Variants of a minibinder against HypA

The target is hydrogenase maturation factor HypA from Desulfurobacteriaceae.

Target sequence: MHETSIAIGFLQSLSELAEKENAKKITKVRVRIGKLSGIVIESFQFAFDTLKEEYEKLKSAELLIEELPVKYKCNDCEMEFETDSVYFPECPKCGSINLSLISGEELEVVDVEIEV

Starting binder sequence: GLADLVRAIEEVIEQTREQIRLASRPADRHPRRKFELVLDLLIDLREEVRNAPESELEFLARRFLIIEKRFIEFVEEYKIHRILHN

Co-folded model of the target and the binder:
């Protein structure tokens, strides 16, 4: 399942929302996607922009994506840090591997603007 | 049928791969990326069609035409790009 399948599921959900709200159309959709989500942002954007043509109320919808960094909190020293490393992160202050992920796995809708 | 749709998709996949090969210059980075994105959609659609029931044929064929339209647009854009970045 690639970005295409995720985009289709997302478009279907938005179409259902537009029907439930009796919207004439959806004009803007803001999402947050974490770097650890496994989603290639450019591919997801392209799939959305291409395939939205299938959905009556979504044809003019603008998708705005905020990519969120990988961010950890060290459970030993409480430091919060961002990392470019997706492999075996360590706290830059104390070297601990006892970390809690704060951001990076998101796939969430922040806002949907509709026209009634 | 579904087999005909798979063959049609595969033809556009091959055409898209050829455009990617042609778009080999450093100046072609952006056109090449557009073809790569279309190729990804076509490959995903092909796998979806291979696993689909016959009842989805018309729906999937319409999706193919939407994606093929994007491919055709990029081919025309690339022709202009080649003229401008000779």
């Amino acid at each position: 399942m690639h970005e295409t399948s995720i985009a289709i599921g997302f478009l279907q959900s938005l179409s259902e929302l537009a029907e439930k709200e009796n919207a004439k159309k959806i004009t803007k959709v803001r999402v947050r996607i974490g770097k650890l989500s496994g989603i290639v942002i450019e591919s997801f954007q392209f799939a959305f922009d291409t395939l939205k043509e299938e959905y009556e109320k979504l044809k003019s919808a603008e998708l705005l994506i905020e990519e969120l960094p990988v961010k950890y909190k060290c459970n030993d020293c409480e430091m919060e840090f961002e990392t470019d490393s997706v492999y075996f992160p360590e706290c830059p202050k104390c070297g601990s591997i006892n970390l809690s992920l704060i951001s990076g796995e998101e796939l969430e809708v922040v806002d949907v603007e509709i026209e009634v | 049928g579904l087999a005909d749709l798979v063959r049609a998709i595969e033809e556009v996949i091959e055409q898209t791969r050829e455009q990617i090969r042609l778009a080999s210059r450093p100046a072609d980075r952006h056109p090449r990326r557009k073809f790569e994105l279309v190729l990804d959609l076509l490959i995903d659609l092909r796998e979806e069609v291979r696993n689909a029931p016959e009842s989805e044929l018309e729906f999937l064929a319409r999706r193919f035409l939407i994606i093929e339209k994007r491919f055709i647009e990029f081919v025309e854009e690339y022709k202009i790009h080649r003229i401008l970045h000779n």

However plausible they look, all structures and binding effects here are computed, not measured.

1. The L37K, E48L variant is predicted to lose affinity for the target relative to the start. Both edits are on binder helix 2. Leu37 lies against target Glu42, Ser43 and Phe46; lysine drops Ser43 and forms a salt bridge with Glu42. Leu48, like the glutamate before it, only grazes the target. Elsewhere, binder Phe59 gains packing, but binder Arg33 and Leu41 lose some, and binder Arg63 loses its salt bridge to target Glu54. The losses may outweigh the gains, though neither edit can be blamed alone. The start remains the best design so far.

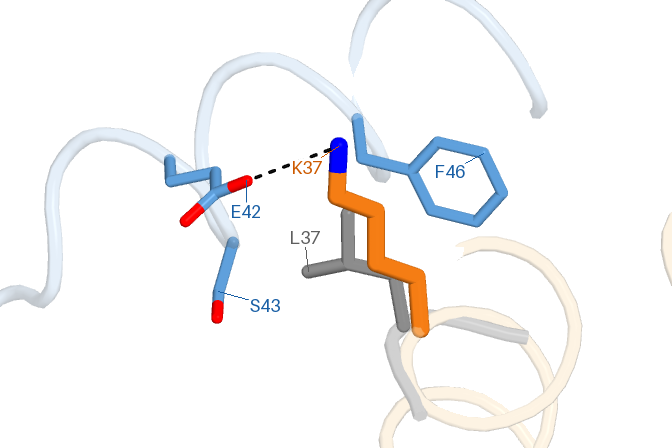
L37K beside target Glu42, Ser43 and Phe46, with the old side chain in gray, the new one in orange and target residues in blue. In every panel, a dashed line is a polar contact in that particular model; the discussion ignores those that don't recur across predictions.

2. Owing to R33M and E48L, the modelled complex weakens sharply. Binder Arg33, on helix 2, forms a salt bridge with target Glu42 that neutral methionine cannot make. That is a possible cost, but the variant has no reliable placement on the target, so its contacts cannot be read. Neither edit is kept.

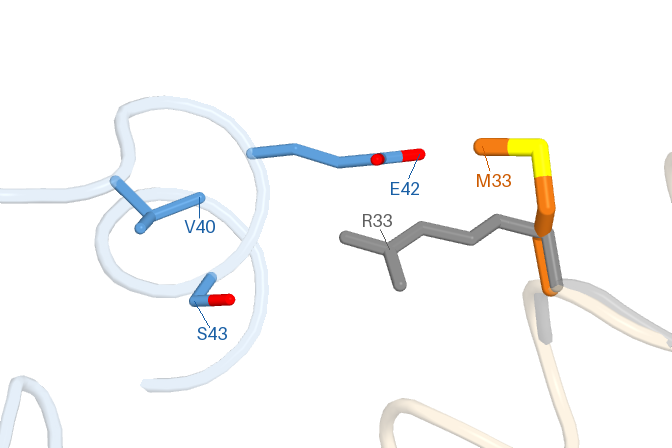
R33M, overlaid on the earlier pose, near target Val40, Glu42 and Ser43.

3. The model estimates that E48I greatly boosts binding. Binder Glu48 only brushes target Ile8, whereas isoleucine packs against target Ser5. Binder Phe59 also comes to rest on target Ile8 and Gln12, while binder Leu37 and Arg63 give up some packing. A branched, nonpolar side chain probably suits this patch better than a carboxylate, which is costly to remove from water. E48I is carried forward.

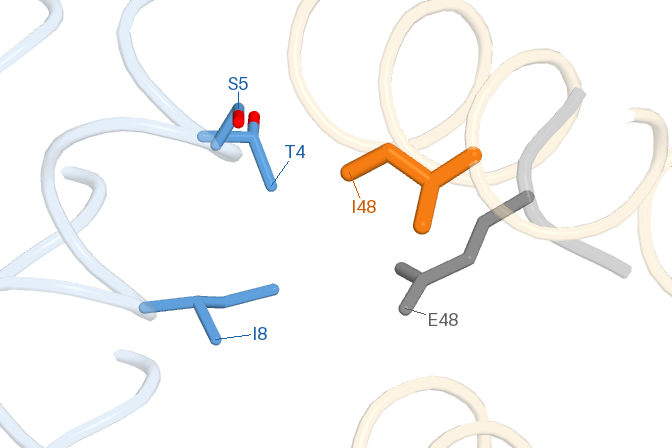
E48I beside target Thr4, Ser5 and Ile8.

4. For I66L, the model expects binding to rise. On binder helix 3, Ile66 touches target Thr50, Glu53 and Glu54; leucine keeps the glutamates and trades Thr50 for Leu51. On helix 2, new hydrogen bonds join the backbone of binder Leu41 to target Thr4, and binder Asp44 to the backbone of target Glu3. Branching farther from the backbone may let leucine reach a more hydrophobic partner and seat both helices better. I66L is carried forward.

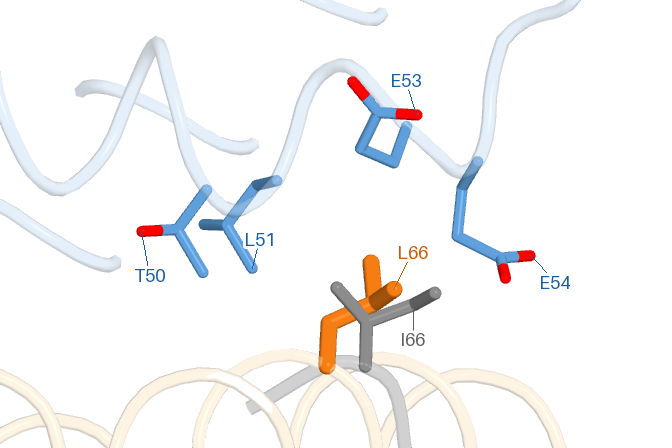
I66L among target Thr50, Leu51, Glu53 and Glu54.

5. In predicted binding, the L66G variant falls far short of the best design so far. Glycine removes the side chain that covers target Leu51, Glu53 and Glu54, and no dependable bound arrangement emerges. Lost packing and a more flexible helix 3 are both likely causes. The binder keeps Leu66.

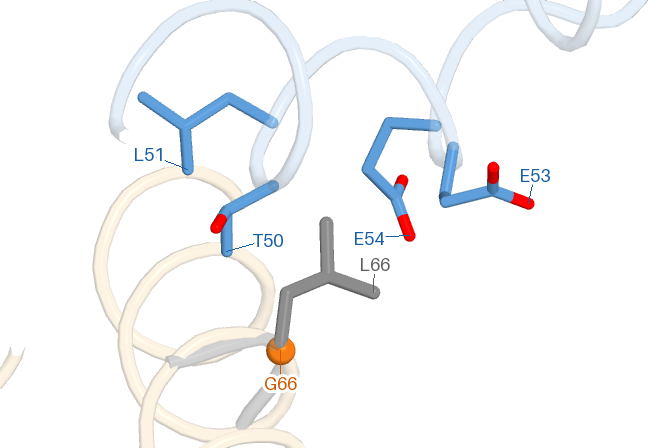
L66G, overlaid on the earlier pose, with target Thr50, Leu51, Glu53 and Glu54.

6. The F59Y variant is expected to lose affinity for the target. At this position on binder helix 3, either ring rests against target Ile8, so the contacts do not explain the decline. The binder keeps Phe59.

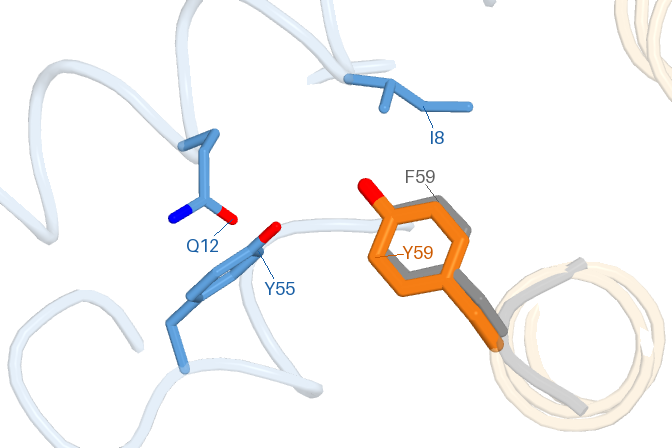
F59Y near target Ile8, Gln12 and Tyr55.

7. With R33M and L41I, the computed complex becomes much weaker, and its geometry is uncertain. Methionine again removes the charge that pairs with target Glu42. Binder Leu41 sits against target Phe46 and Ala47, with its backbone bonded to target Thr4, and isoleucine's bulk near the backbone may fit poorly there. The two effects cannot be separated, and both edits are dropped.

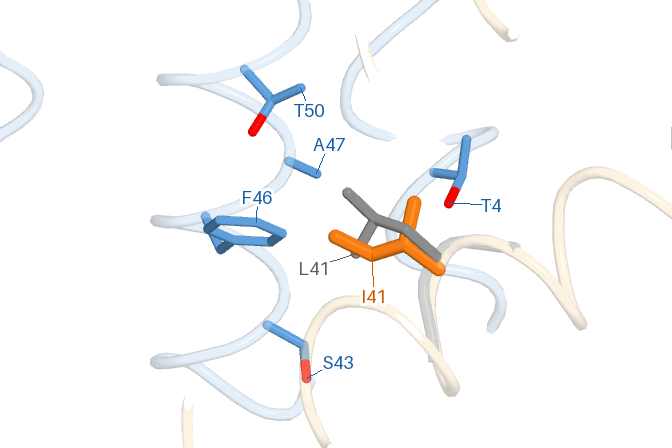
L41I, overlaid on the earlier pose, near target Thr4, Phe46, Ala47 and Thr50.

8. The model estimates that D44L severely diminishes binding. Binder Asp44, on helix 2, touches target His2 and Thr4 and hydrogen-bonds to the backbone of target Glu3, though it sits near that residue's negative charge. Leucine would remove both the repulsion and the bond, and the variant finds no convincing position. Hydrogen bonding here seems to matter more than relief from like charges. The edit is dropped.

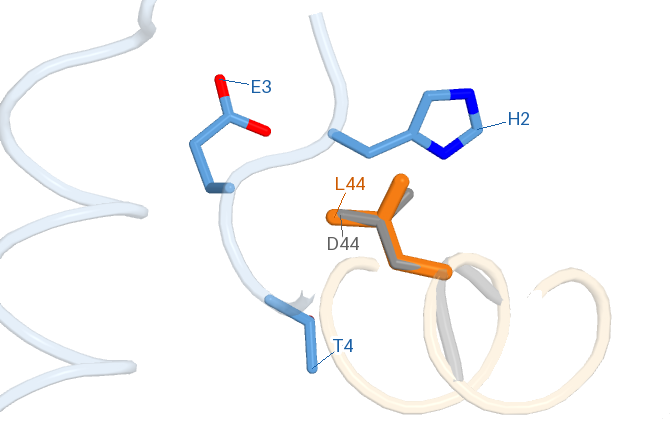
D44L, overlaid on the earlier pose, beside target His2, Glu3 and Thr4.

9. For F59S with R70W, the model expects binding to fall steeply, and it cannot place the binder with confidence. Both edits are on helix 3, where Phe59 covers target Ile8 and Arg70 lies along target Phe46 and Thr50. Serine may be too small for the first site, or tryptophan too bulky for the second. Neither is kept.

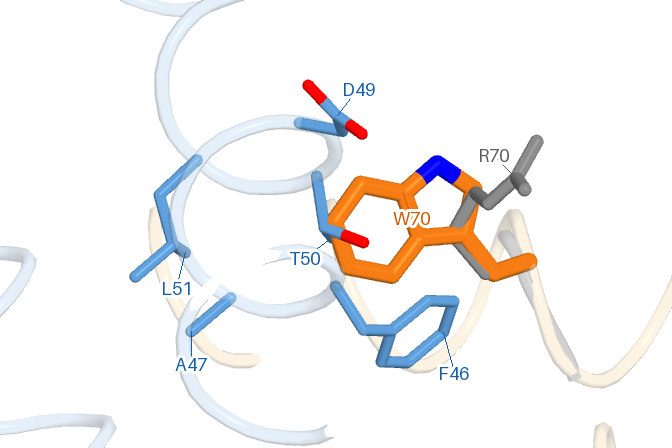
R70W, overlaid on the earlier pose, near target Phe46, Asp49 and Thr50.

10. The D40N, R63L variant outperforms the best design so far in predicted binding. On binder helix 2, Asn40 keeps the aspartate's hydrogen bond to target Ser43 without its charge. On helix 3, Leu63 gives up the arginine's salt bridge to target Glu54 and hydrogen bond to target Tyr55, but still packs against target Leu51 and Glu54 and now reaches Ile8. Hydrophobic coverage may repay the lost polar bonds, although neither edit is tested alone. Both are carried forward.

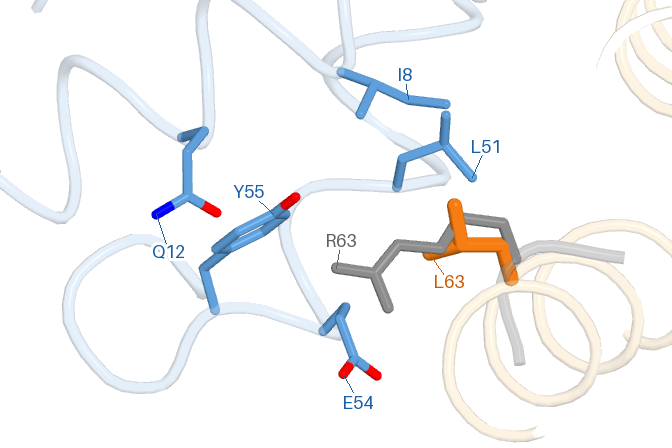
R63L among target Ile8, Leu51, Glu54 and Tyr55.

11. The L41A, D44Q variant is predicted to gain affinity for the target. Binder Ala41 still touches target Phe46 but no longer reaches Ala47 or Thr50. In the best design so far, binder Asp44 hydrogen-bonds only to target Thr4. Gln44 bonds to the backbone of target Met1, Glu3 and Thr4 and to the side chains of Glu3 and Thr4, with no charge repulsion. This network plausibly drives the gain, but the smaller alanine may also help the helix settle. Both edits are carried forward.

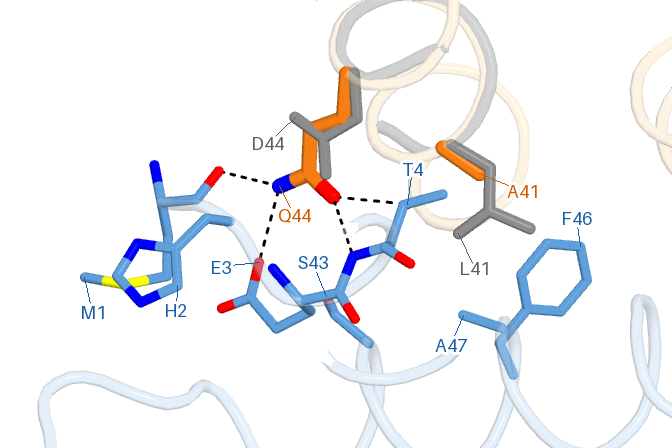
D44Q and L41A with target Met1 through Thr4, Phe46 and Ala47.

12. With R33Y and F74Y, the modelled complex stays about as strong as before. Binder Tyr33 lies against target Glu42 without the arginine's salt bridge, and Tyr74, on binder helix 3, meets target Phe46 as phenylalanine does. Unless the edits offset each other, the salt bridge is dispensable, which cautions against blaming its loss for designs 2 and 7. Neither edit is kept.

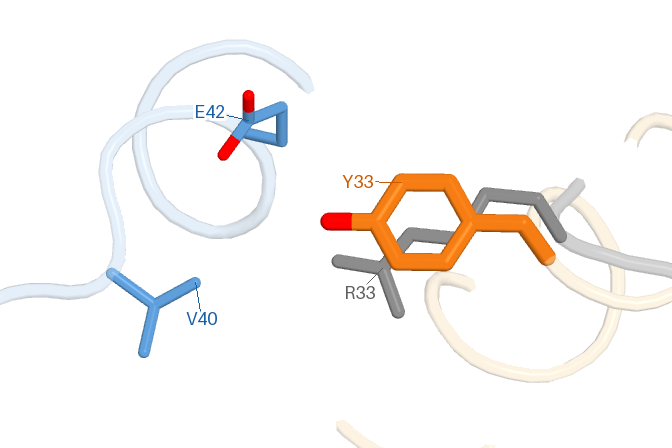
R33Y beside target Val40 and Glu42.

13. The model estimates that Q44E leaves binding essentially unchanged. Glutamate loses the glutamine's bond to target Met1, but hydrogen-bonds to the backbone of target Glu3, Thr4 and Ser5 and to the Thr4 side chain. Repulsion with target Glu3 returns, and binder Asn40 loses its bond to target Ser43. Carboxylates suit the exposed backbone NH groups at the start of a helix, which may balance these costs. The binder keeps Gln44.

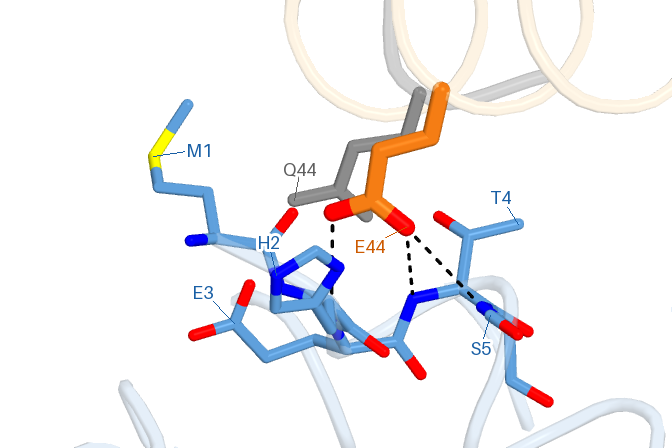
Q44E beside target Met1 through Ser5.

14. For L37W with Q44L, the model expects binding to drop sharply and yields no trustworthy complex. Tryptophan may crowd the space that binder Leu37 fills against target Glu42, Ser43 and Phe46. Leucine cannot make the glutamine's side-chain hydrogen bonds to the target's N-terminus, and design 8 suggests that this alone could be enough. Both edits are dropped.

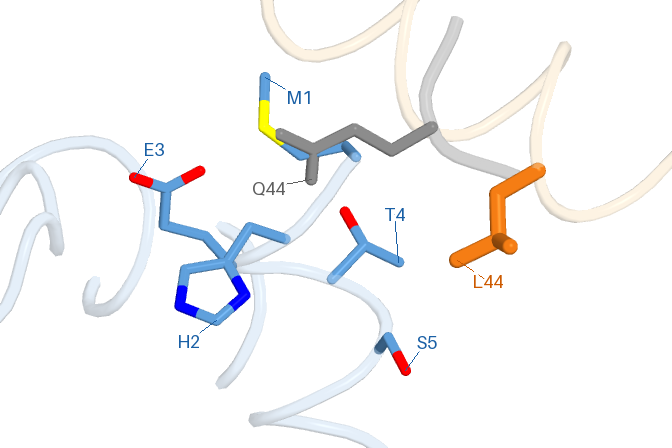
Q44L beside target Met1 through Ser5.

15. The Q44K variant's computed binding trails that of the best design so far by a wide margin. Lysine still touches target His2 and Thr4 and bonds to the Met1 backbone, but the bonds to target Glu3 and Thr4 disappear, and no salt bridge forms with Glu3. The site appears to need a hydrogen-bond acceptor, which the lysine side chain lacks. The edit is dropped.

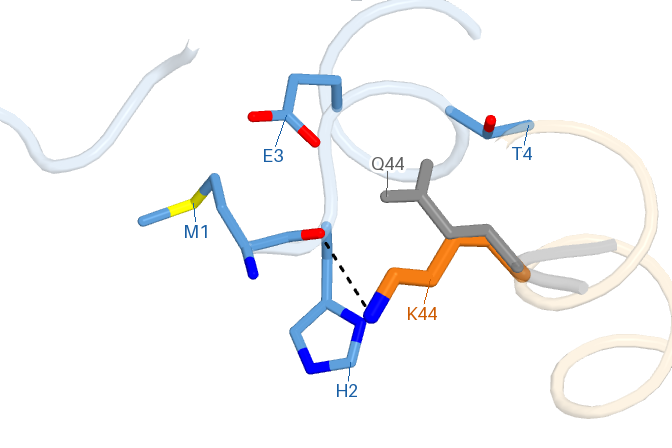
Q44K beside target Met1, His2, Glu3 and Thr4.

16. The R70L variant is predicted to lose much of its affinity for the target. Binder Arg70 stretches across target Phe46 and Thr50, and shorter, branched leucine may lack the reach or polarity to replace it. With no reliable structure for the variant, that remains an inference. The binder keeps Arg70.

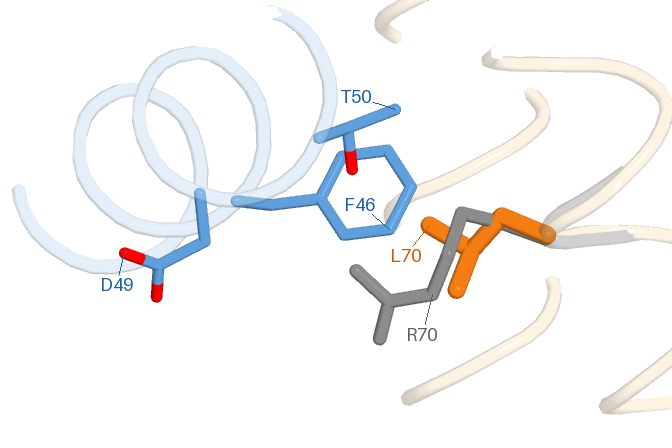
R70L, overlaid on the earlier pose, near target Phe46, Asp49 and Thr50.

Design 11 ranks highest overall. It carries D40N, L41A, D44Q, E48I, R63L and I66L, has a confidently modelled interface, and is predicted to bind far better than the start.

Final binder sequence: GLADLVRAIEEVIEQTREQIRLASRPADRHPRRKFELVLNALIQLREIVRNAPESELEFLARLFLLIEKRFIEFVEEYKIHRILHN

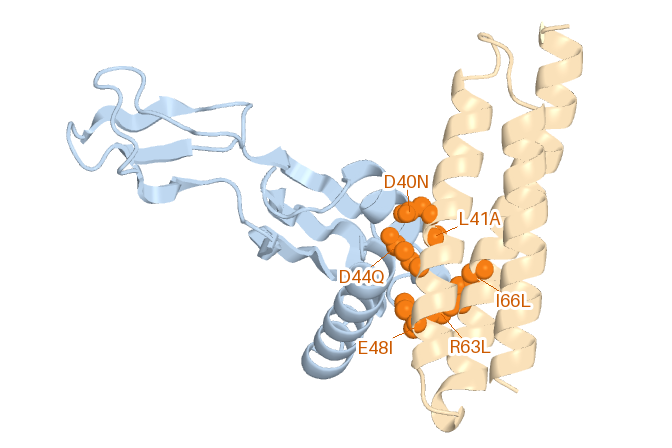
The whole final complex, with the target in pale blue, the binder in pale orange and side chains that differ from the start as orange spheres.

Against HypA, the predictions favor a binder that hydrogen-bonds to the target's N-terminus and packs against the neighboring helices. Binder position 44 calls for an acceptor, with glutamine and glutamate about equal. Nonpolar side chains are favored around target Ser5, Ile8 and Leu51: binder Ile48, Phe59 and Leu66 each have support from single edits, and Leu63 only in company with Asn40, which bonds to target Ser43. Target Phe46 is surrounded by binder Leu37, Val38, Ala41, Arg70 and Phe74, with alanine sufficient at 41 alongside Gln44. Binder Arg33 and Arg62 pair with target Glu42 and Glu54, though the first of these salt bridges looks optional.

On the binder, the predictions argue against leucine or lysine at 44, glycine at 66, leucine at 70 and, less strongly, tyrosine at 59. Met33, Lys37, Trp37, Ile41, Leu48, Ser59 and Trp70 appear only in unfavorable pairs of edits, so the case against each is less certain.